# Designing a minibinder against flagellar protein FlgN

The target is FlgN from a Rhodospirillaceae bacterium: MTEPRLVIENFVDTMTQLMELLTAETNILNNNNYNELEPIQTRKLHLSKAYEDAQRKLQEQQNSLDCLNEDERQDLRDLYKKFRGVLSENMIVLRGSHDATERVIELVIDAVKKERGSQTQSIPAFKARPQGYKAYASA

The starting binder is: DNAWARAALRVLREARKRGESDETIIARLERVRDRFRRPVRRWRRRWQRIFGDDPSDIPRILGDDDRRR

All structures and binding outcomes here are computed, not measured.

## Along the starting interface

R16F+F36R+R42E is predicted to make the binder less potent than the reference, meaning the best design so far, here the starting one. Binder Arg16 originally forms a salt bridge with target Glu115, Phe36 rests against target Thr101, and Arg42 grazes target Gln41. The mutant cannot be placed reliably on the target. Losing the charge pair or the aromatic contact could be responsible, but the changes cannot be separated.

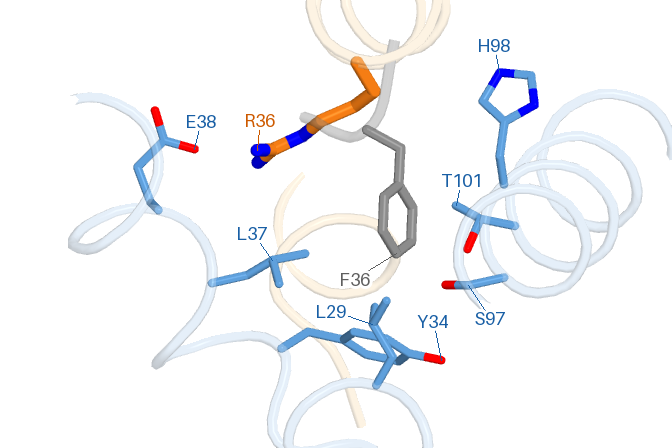
F36R, with the old side chain in gray, the new one in orange, and target residues including Leu37, His98 and Thr101 in blue. These views use one predicted model apiece and draw its polar contacts as dashes; a bond that most other predictions lack is treated as absent in the text.

Predicted affinity for the W4F mutant stays about the same. Both rings lie against target Tyr34 and Thr101, so the smaller one seems sufficient. The reference keeps Trp4, since ties are not carried forward.

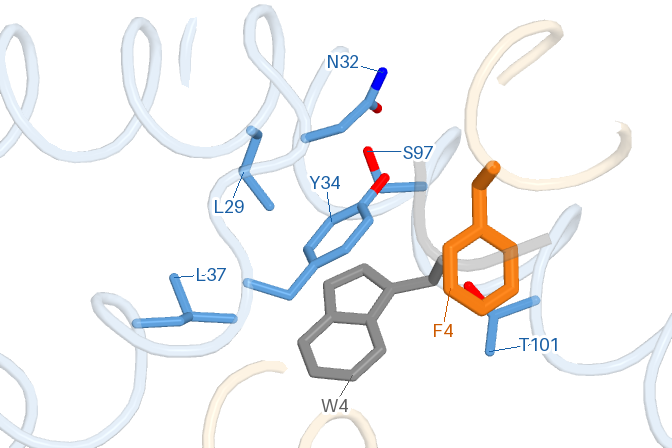
W4F beside target Tyr34, Leu37 and Thr101.

The D22T+V40F+R46L mutant is modelled to bind about as well as the reference. Binder Thr22 keeps the contacts with target Val112 and Arg116, while Phe40 retains target Leu94 and trades His98 for Met91 and Arg95. Binder Leu46 touches target Ser48 and Glu52 without arginine's hydrogen bond and salt bridge. Gains and losses may cancel.

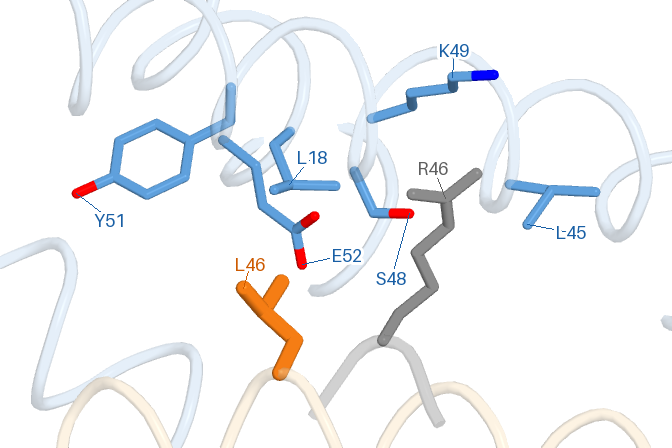
R46L near target Leu45, Ser48 and Glu52.

With L62F, predicted binding appears diminished. Binder Leu62, on helix 3, nestles among target Leu65, Leu76, Arg77 and Tyr80, whereas the mutant has no dependable binding position. A rigid, bulkier ring probably fits this pocket poorly, and leucine stays.

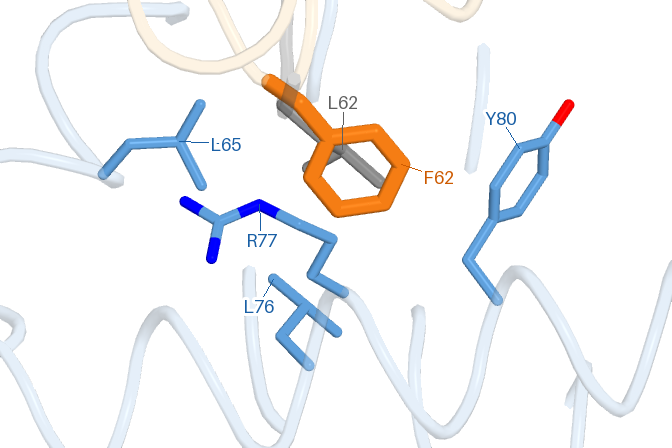
L62F among target Leu65, Leu76, Arg77 and Tyr80.

E23K leaves the binder's predicted potency essentially unchanged. Binder Glu23, on helix 2, pairs with target Arg116, while lysine finds no lasting partner. That salt bridge apparently contributes little.

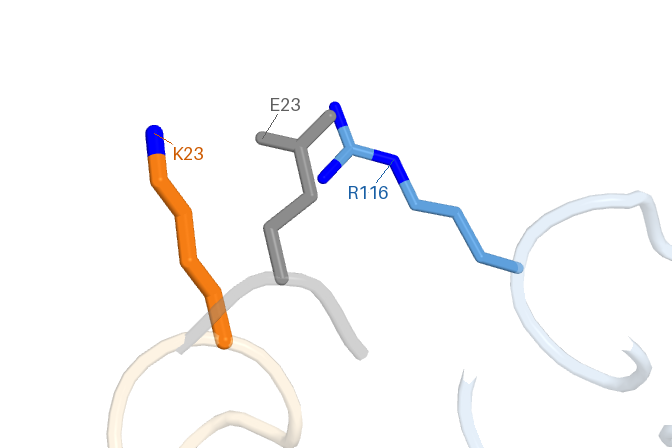
E23K and target Arg116.

Predicted affinity for the R46Q mutant holds level. Glutamine still touches target Ser48 but lacks arginine's hydrogen bond to it and the salt bridge to target Glu52. Neither seems essential in this design, which keeps Arg46.

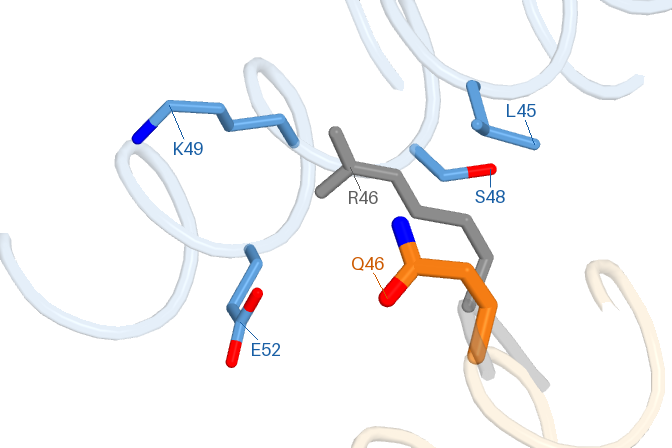
R46Q near target Leu45, Ser48, Lys49 and Glu52.

The A3N+E23S+R44W mutant is expected to be about as good a binder as the reference. Binder position 3 lets go of target Asn32 and Tyr34, and position 23 of target Arg116. Binder Trp44 lies against target Met91 and Arg95, removing a close approach of positive charges, but the combination brings no net benefit.

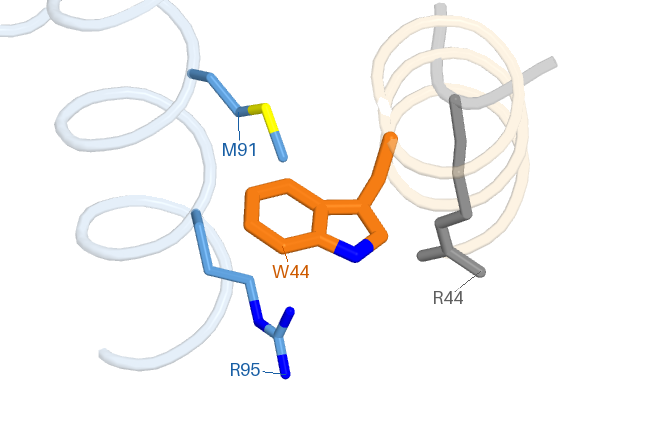
R44W beside target Met91 and Arg95.

In the presence of R46H+D65E+R69N, modelled binding appears unaffected. Binder His46 replaces arginine's polar bonds with simple contact against target Leu45 and Ser48. Positions 65 and 69, in the binder's tail, have no stable target contact before or after.

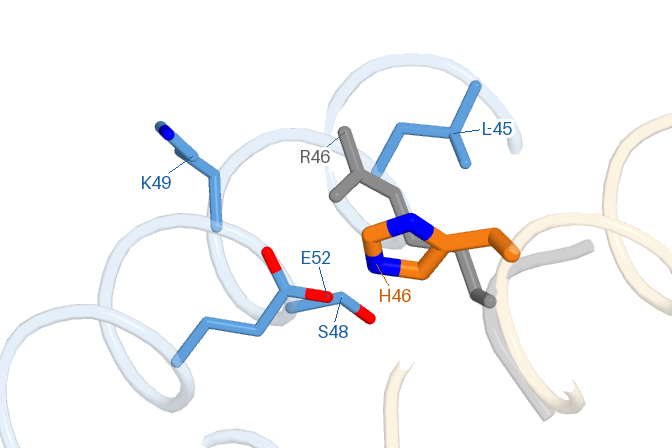
R46H near target Leu45, Ser48 and Glu52.

## The end of helix 2 and the flanking helices

F51M renders the binder more potent in the prediction and becomes the reference. Methionine keeps phenylalanine's contacts with target Arg84 and Leu87 and adds a backbone hydrogen bond to Arg84. The binder also shifts: helix 1 gains contact with target Arg103 and Leu107, and binder Leu29 reaches target Ile105. The flexible side chain may let the helices settle more favorably.

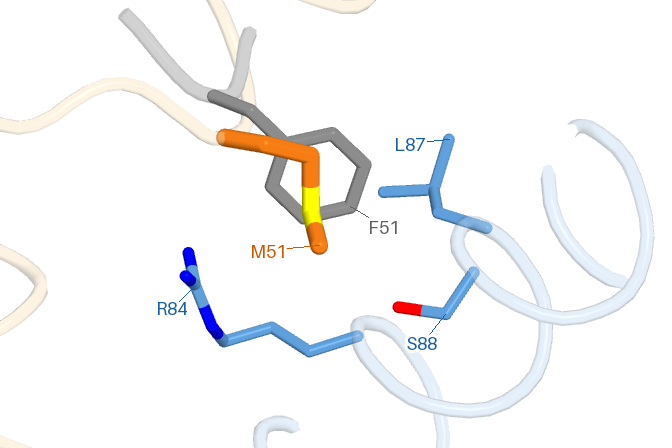
F51M beside target Arg84, Leu87 and Ser88.

Predicted affinity for the I50T mutant drops sharply. Binder Ile50 sits against target Tyr51, Glu52 and Phe83, and with threonine no trustworthy arrangement of the complex emerges. A smaller, polar side chain probably cannot satisfy this largely aromatic patch.

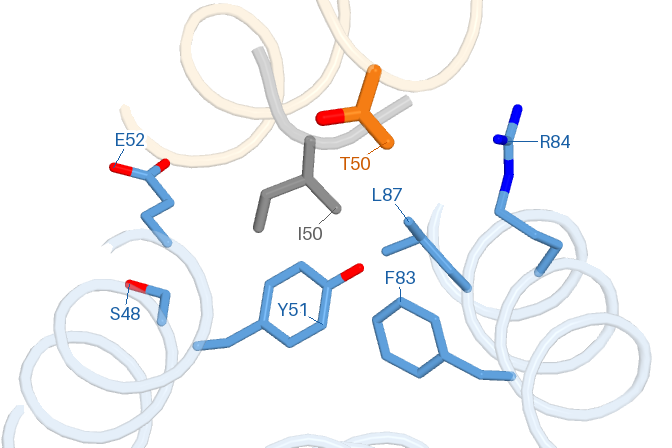
I50T among target Tyr51, Glu52 and Phe83.

The I58F mutant is computed to bind about as well as the reference. Binder Ile58, on helix 3, touches target Phe11, Gln55 and Tyr80, while phenylalanine keeps only Tyr80. The contacts do not explain why this costs so little.

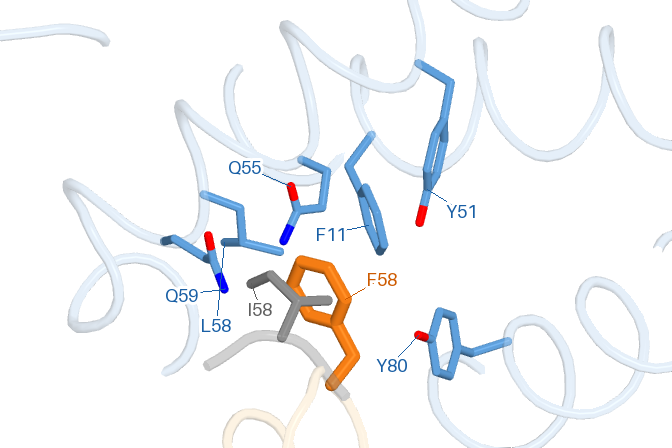
I58F near target Phe11, Gln55 and Tyr80.

With A7N, predicted binding appears unchanged. Neither residue at this helix 1 position holds onto the target. The binder shifts, moving its Trp4 from target Ala100 and Arg103 to Thr101, which suggests that helix 1 has more than one acceptable placement.

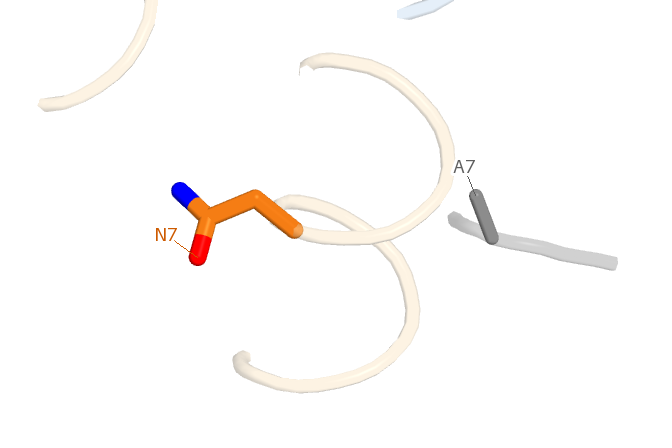
A7N, with the old binder overlaid on the new pose and no target residue near enough to draw.

## The central face of helix 2

P39I+D57R+R67A is predicted to make the binder more potent, and all three changes enter the reference. Binder Ile39 keeps proline's contact with target Gln41 and adds target Leu37. Binder position 57 only brushes target Gln59 either way, and position 67 stays unengaged. Nearby, binder Trp43 trades target Leu87 for Leu94. Replacing proline may regularize helix 2 while adding hydrophobic contact, but no mutant isolates that change.

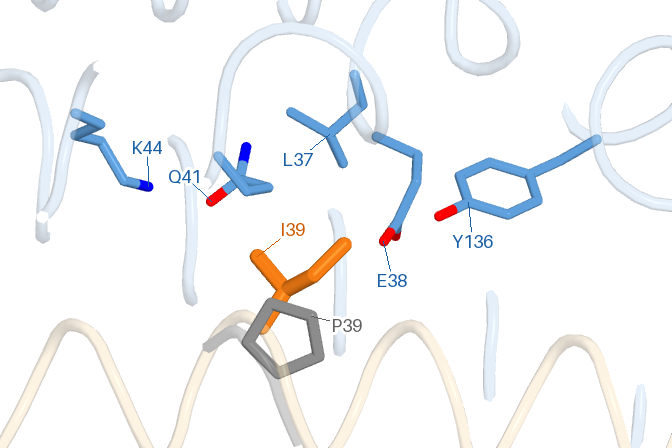
P39I near target Leu37, Glu38 and Gln41.

Predicted affinity for R46Q, made on this new reference, goes up, and the change is kept. Here binder Arg46 touches target Leu45 and Lys49 and forms a salt bridge with Glu52. Glutamine retains target Leu45 and hydrogen bonds to both Ser48 and Glu52, while binder Trp43 gains target Leu18 and Leu87. The same change is neutral in the starting design, so the intervening changes probably position the shorter amide to make these bonds.

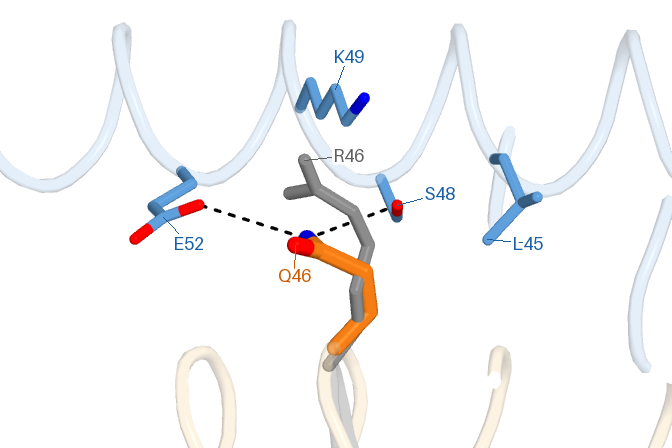
R46Q with target Leu45, Ser48, Lys49 and Glu52.

The A7N+I50E+P59A mutant is modelled as a far worse binder than the reference. Binder Glu50 abandons isoleucine's contacts with target Ser48, Tyr51 and Phe83 and puts a negative charge beside target Glu52. Binder Ala59 loses most of proline's contact with target Tyr80, and Asn7 gives up only glancing contacts. Position 50 is the likeliest cause, though it is not changed alone.

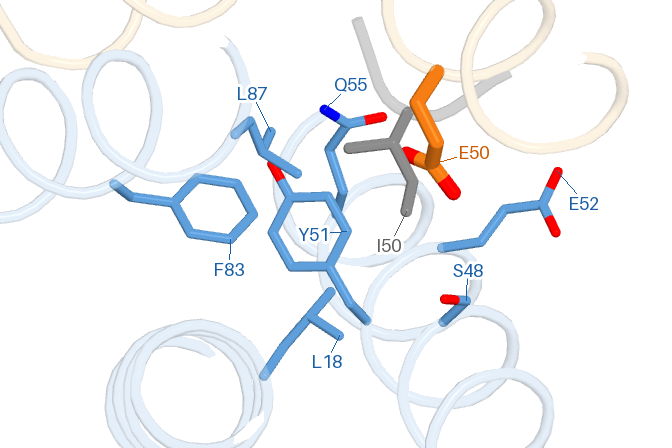
I50E among target Ser48, Tyr51, Glu52 and Phe83.

With I50D alone, predicted binding appears greatly diminished. Aspartate likewise leaves the aromatic patch and sits by target Glu52, and binder Trp43 loses target Leu18. Because uncharged threonine also fares badly here, lost hydrophobic packing is the probable common cause, with repulsion perhaps adding to it. Ile50 stays.

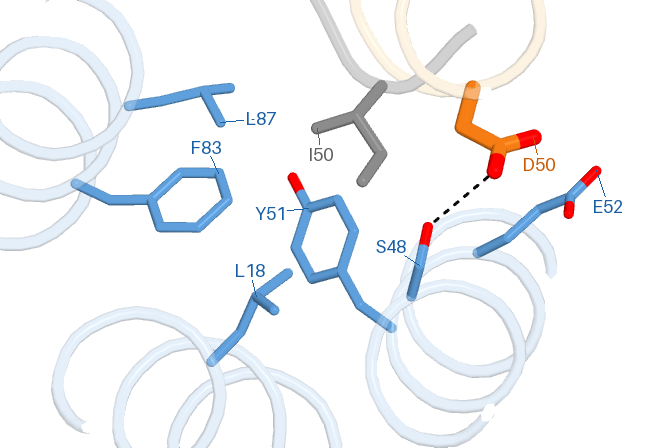
I50D among target Tyr51, Glu52 and Phe83.

## The helix 1 edge

R10M makes the binder neither more nor less potent in the prediction. Binder Arg10 only skims target Lys134, and methionine makes no persistent contact, so there seems little to gain or lose.

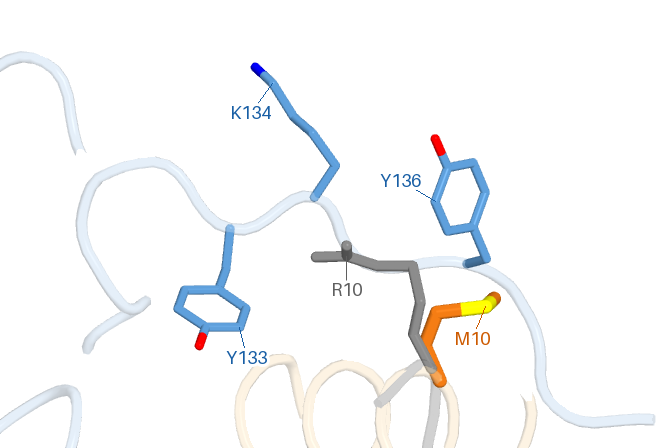
R10M near target Tyr133, Lys134 and Tyr136.

Predicted affinity for the A5G mutant is about the same. Alanine and glycine both scarcely reach target Leu107, suggesting that the methyl group matters little. Elsewhere, binder Arg33 loses its salt bridge to target Glu106 without evident cost.

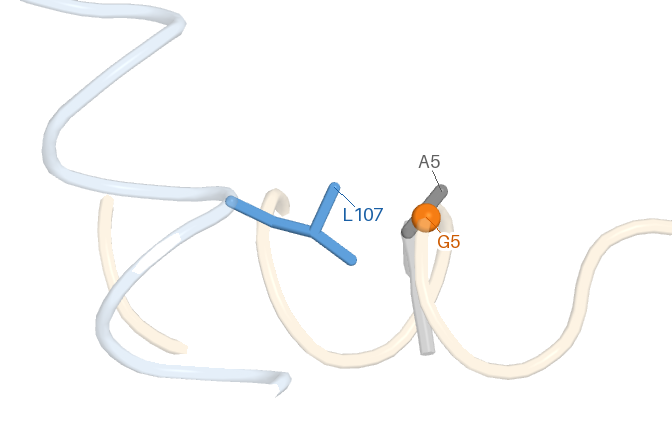
A5G beside target Leu107.

The W4L mutant is expected to bind about as well as the reference. Binder Trp4 spreads over target Ala100, Arg103, Val104 and Ala128 through Pro130, whereas leucine touches only Arg103 and Tyr133 of the target. Tryptophan's broad footprint appears to overstate its importance.

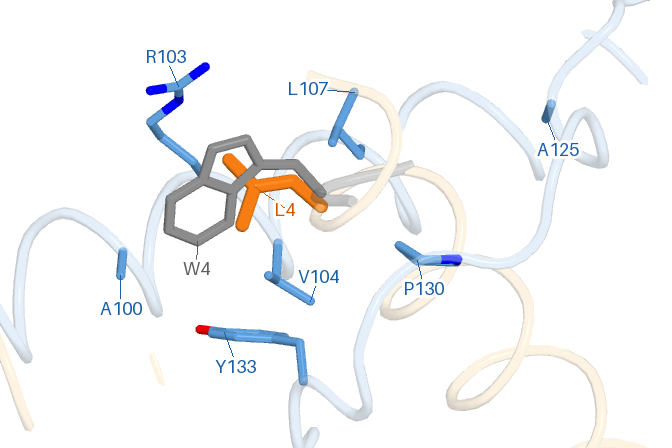
W4L near target Arg103, Val104, Pro130 and Tyr133.

## The whole interface

The best design carries P39I+R46Q+F51M+D57R+R67A and is predicted to bind far better than the start, with a confidently modelled interface: DNAWARAALRVLREARKRGESDETIIARLERVRDRFRRIVRRWRRQWQRIMGDDPSRIPRILGDDDARR

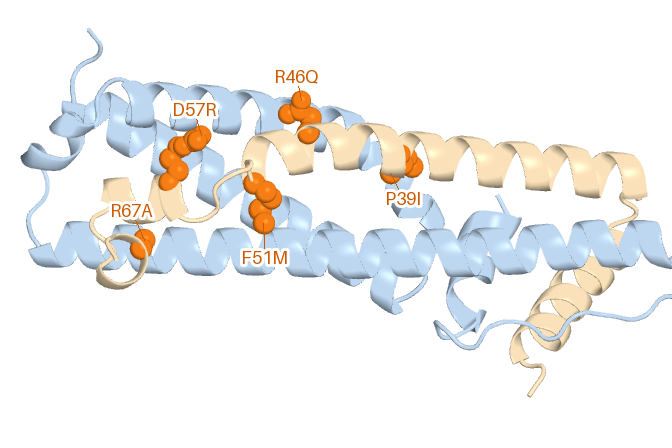
The final complex, with the target pale blue, the binder pale orange, and side chains that differ from the start as orange spheres.

The predictions favor a hydrophobic face on binder helix 2, supported by helix 3. The clearest requirements are a nonpolar residue like Ile50 against target Tyr51 and Phe83, and a leucine-sized residue at binder position 62 among target Leu65, Leu76 and Tyr80. Flexible methionine is preferred to phenylalanine at binder position 51. With Met51 and the group of Ile39, Arg57 and Ala67 in place, glutamine is favored at binder position 46, bridging target Ser48 and Glu52. Binder Phe36, Trp43 and Trp47 also cover hydrophobic target surface, though none is tested alone.

The predictions argue against polar or acidic residues at binder position 50, phenylalanine at 62, and the combination R16F+F36R+R42E. They are largely indifferent to the single changes tried at binder positions 4, 5, 7, 10, 23 and 58.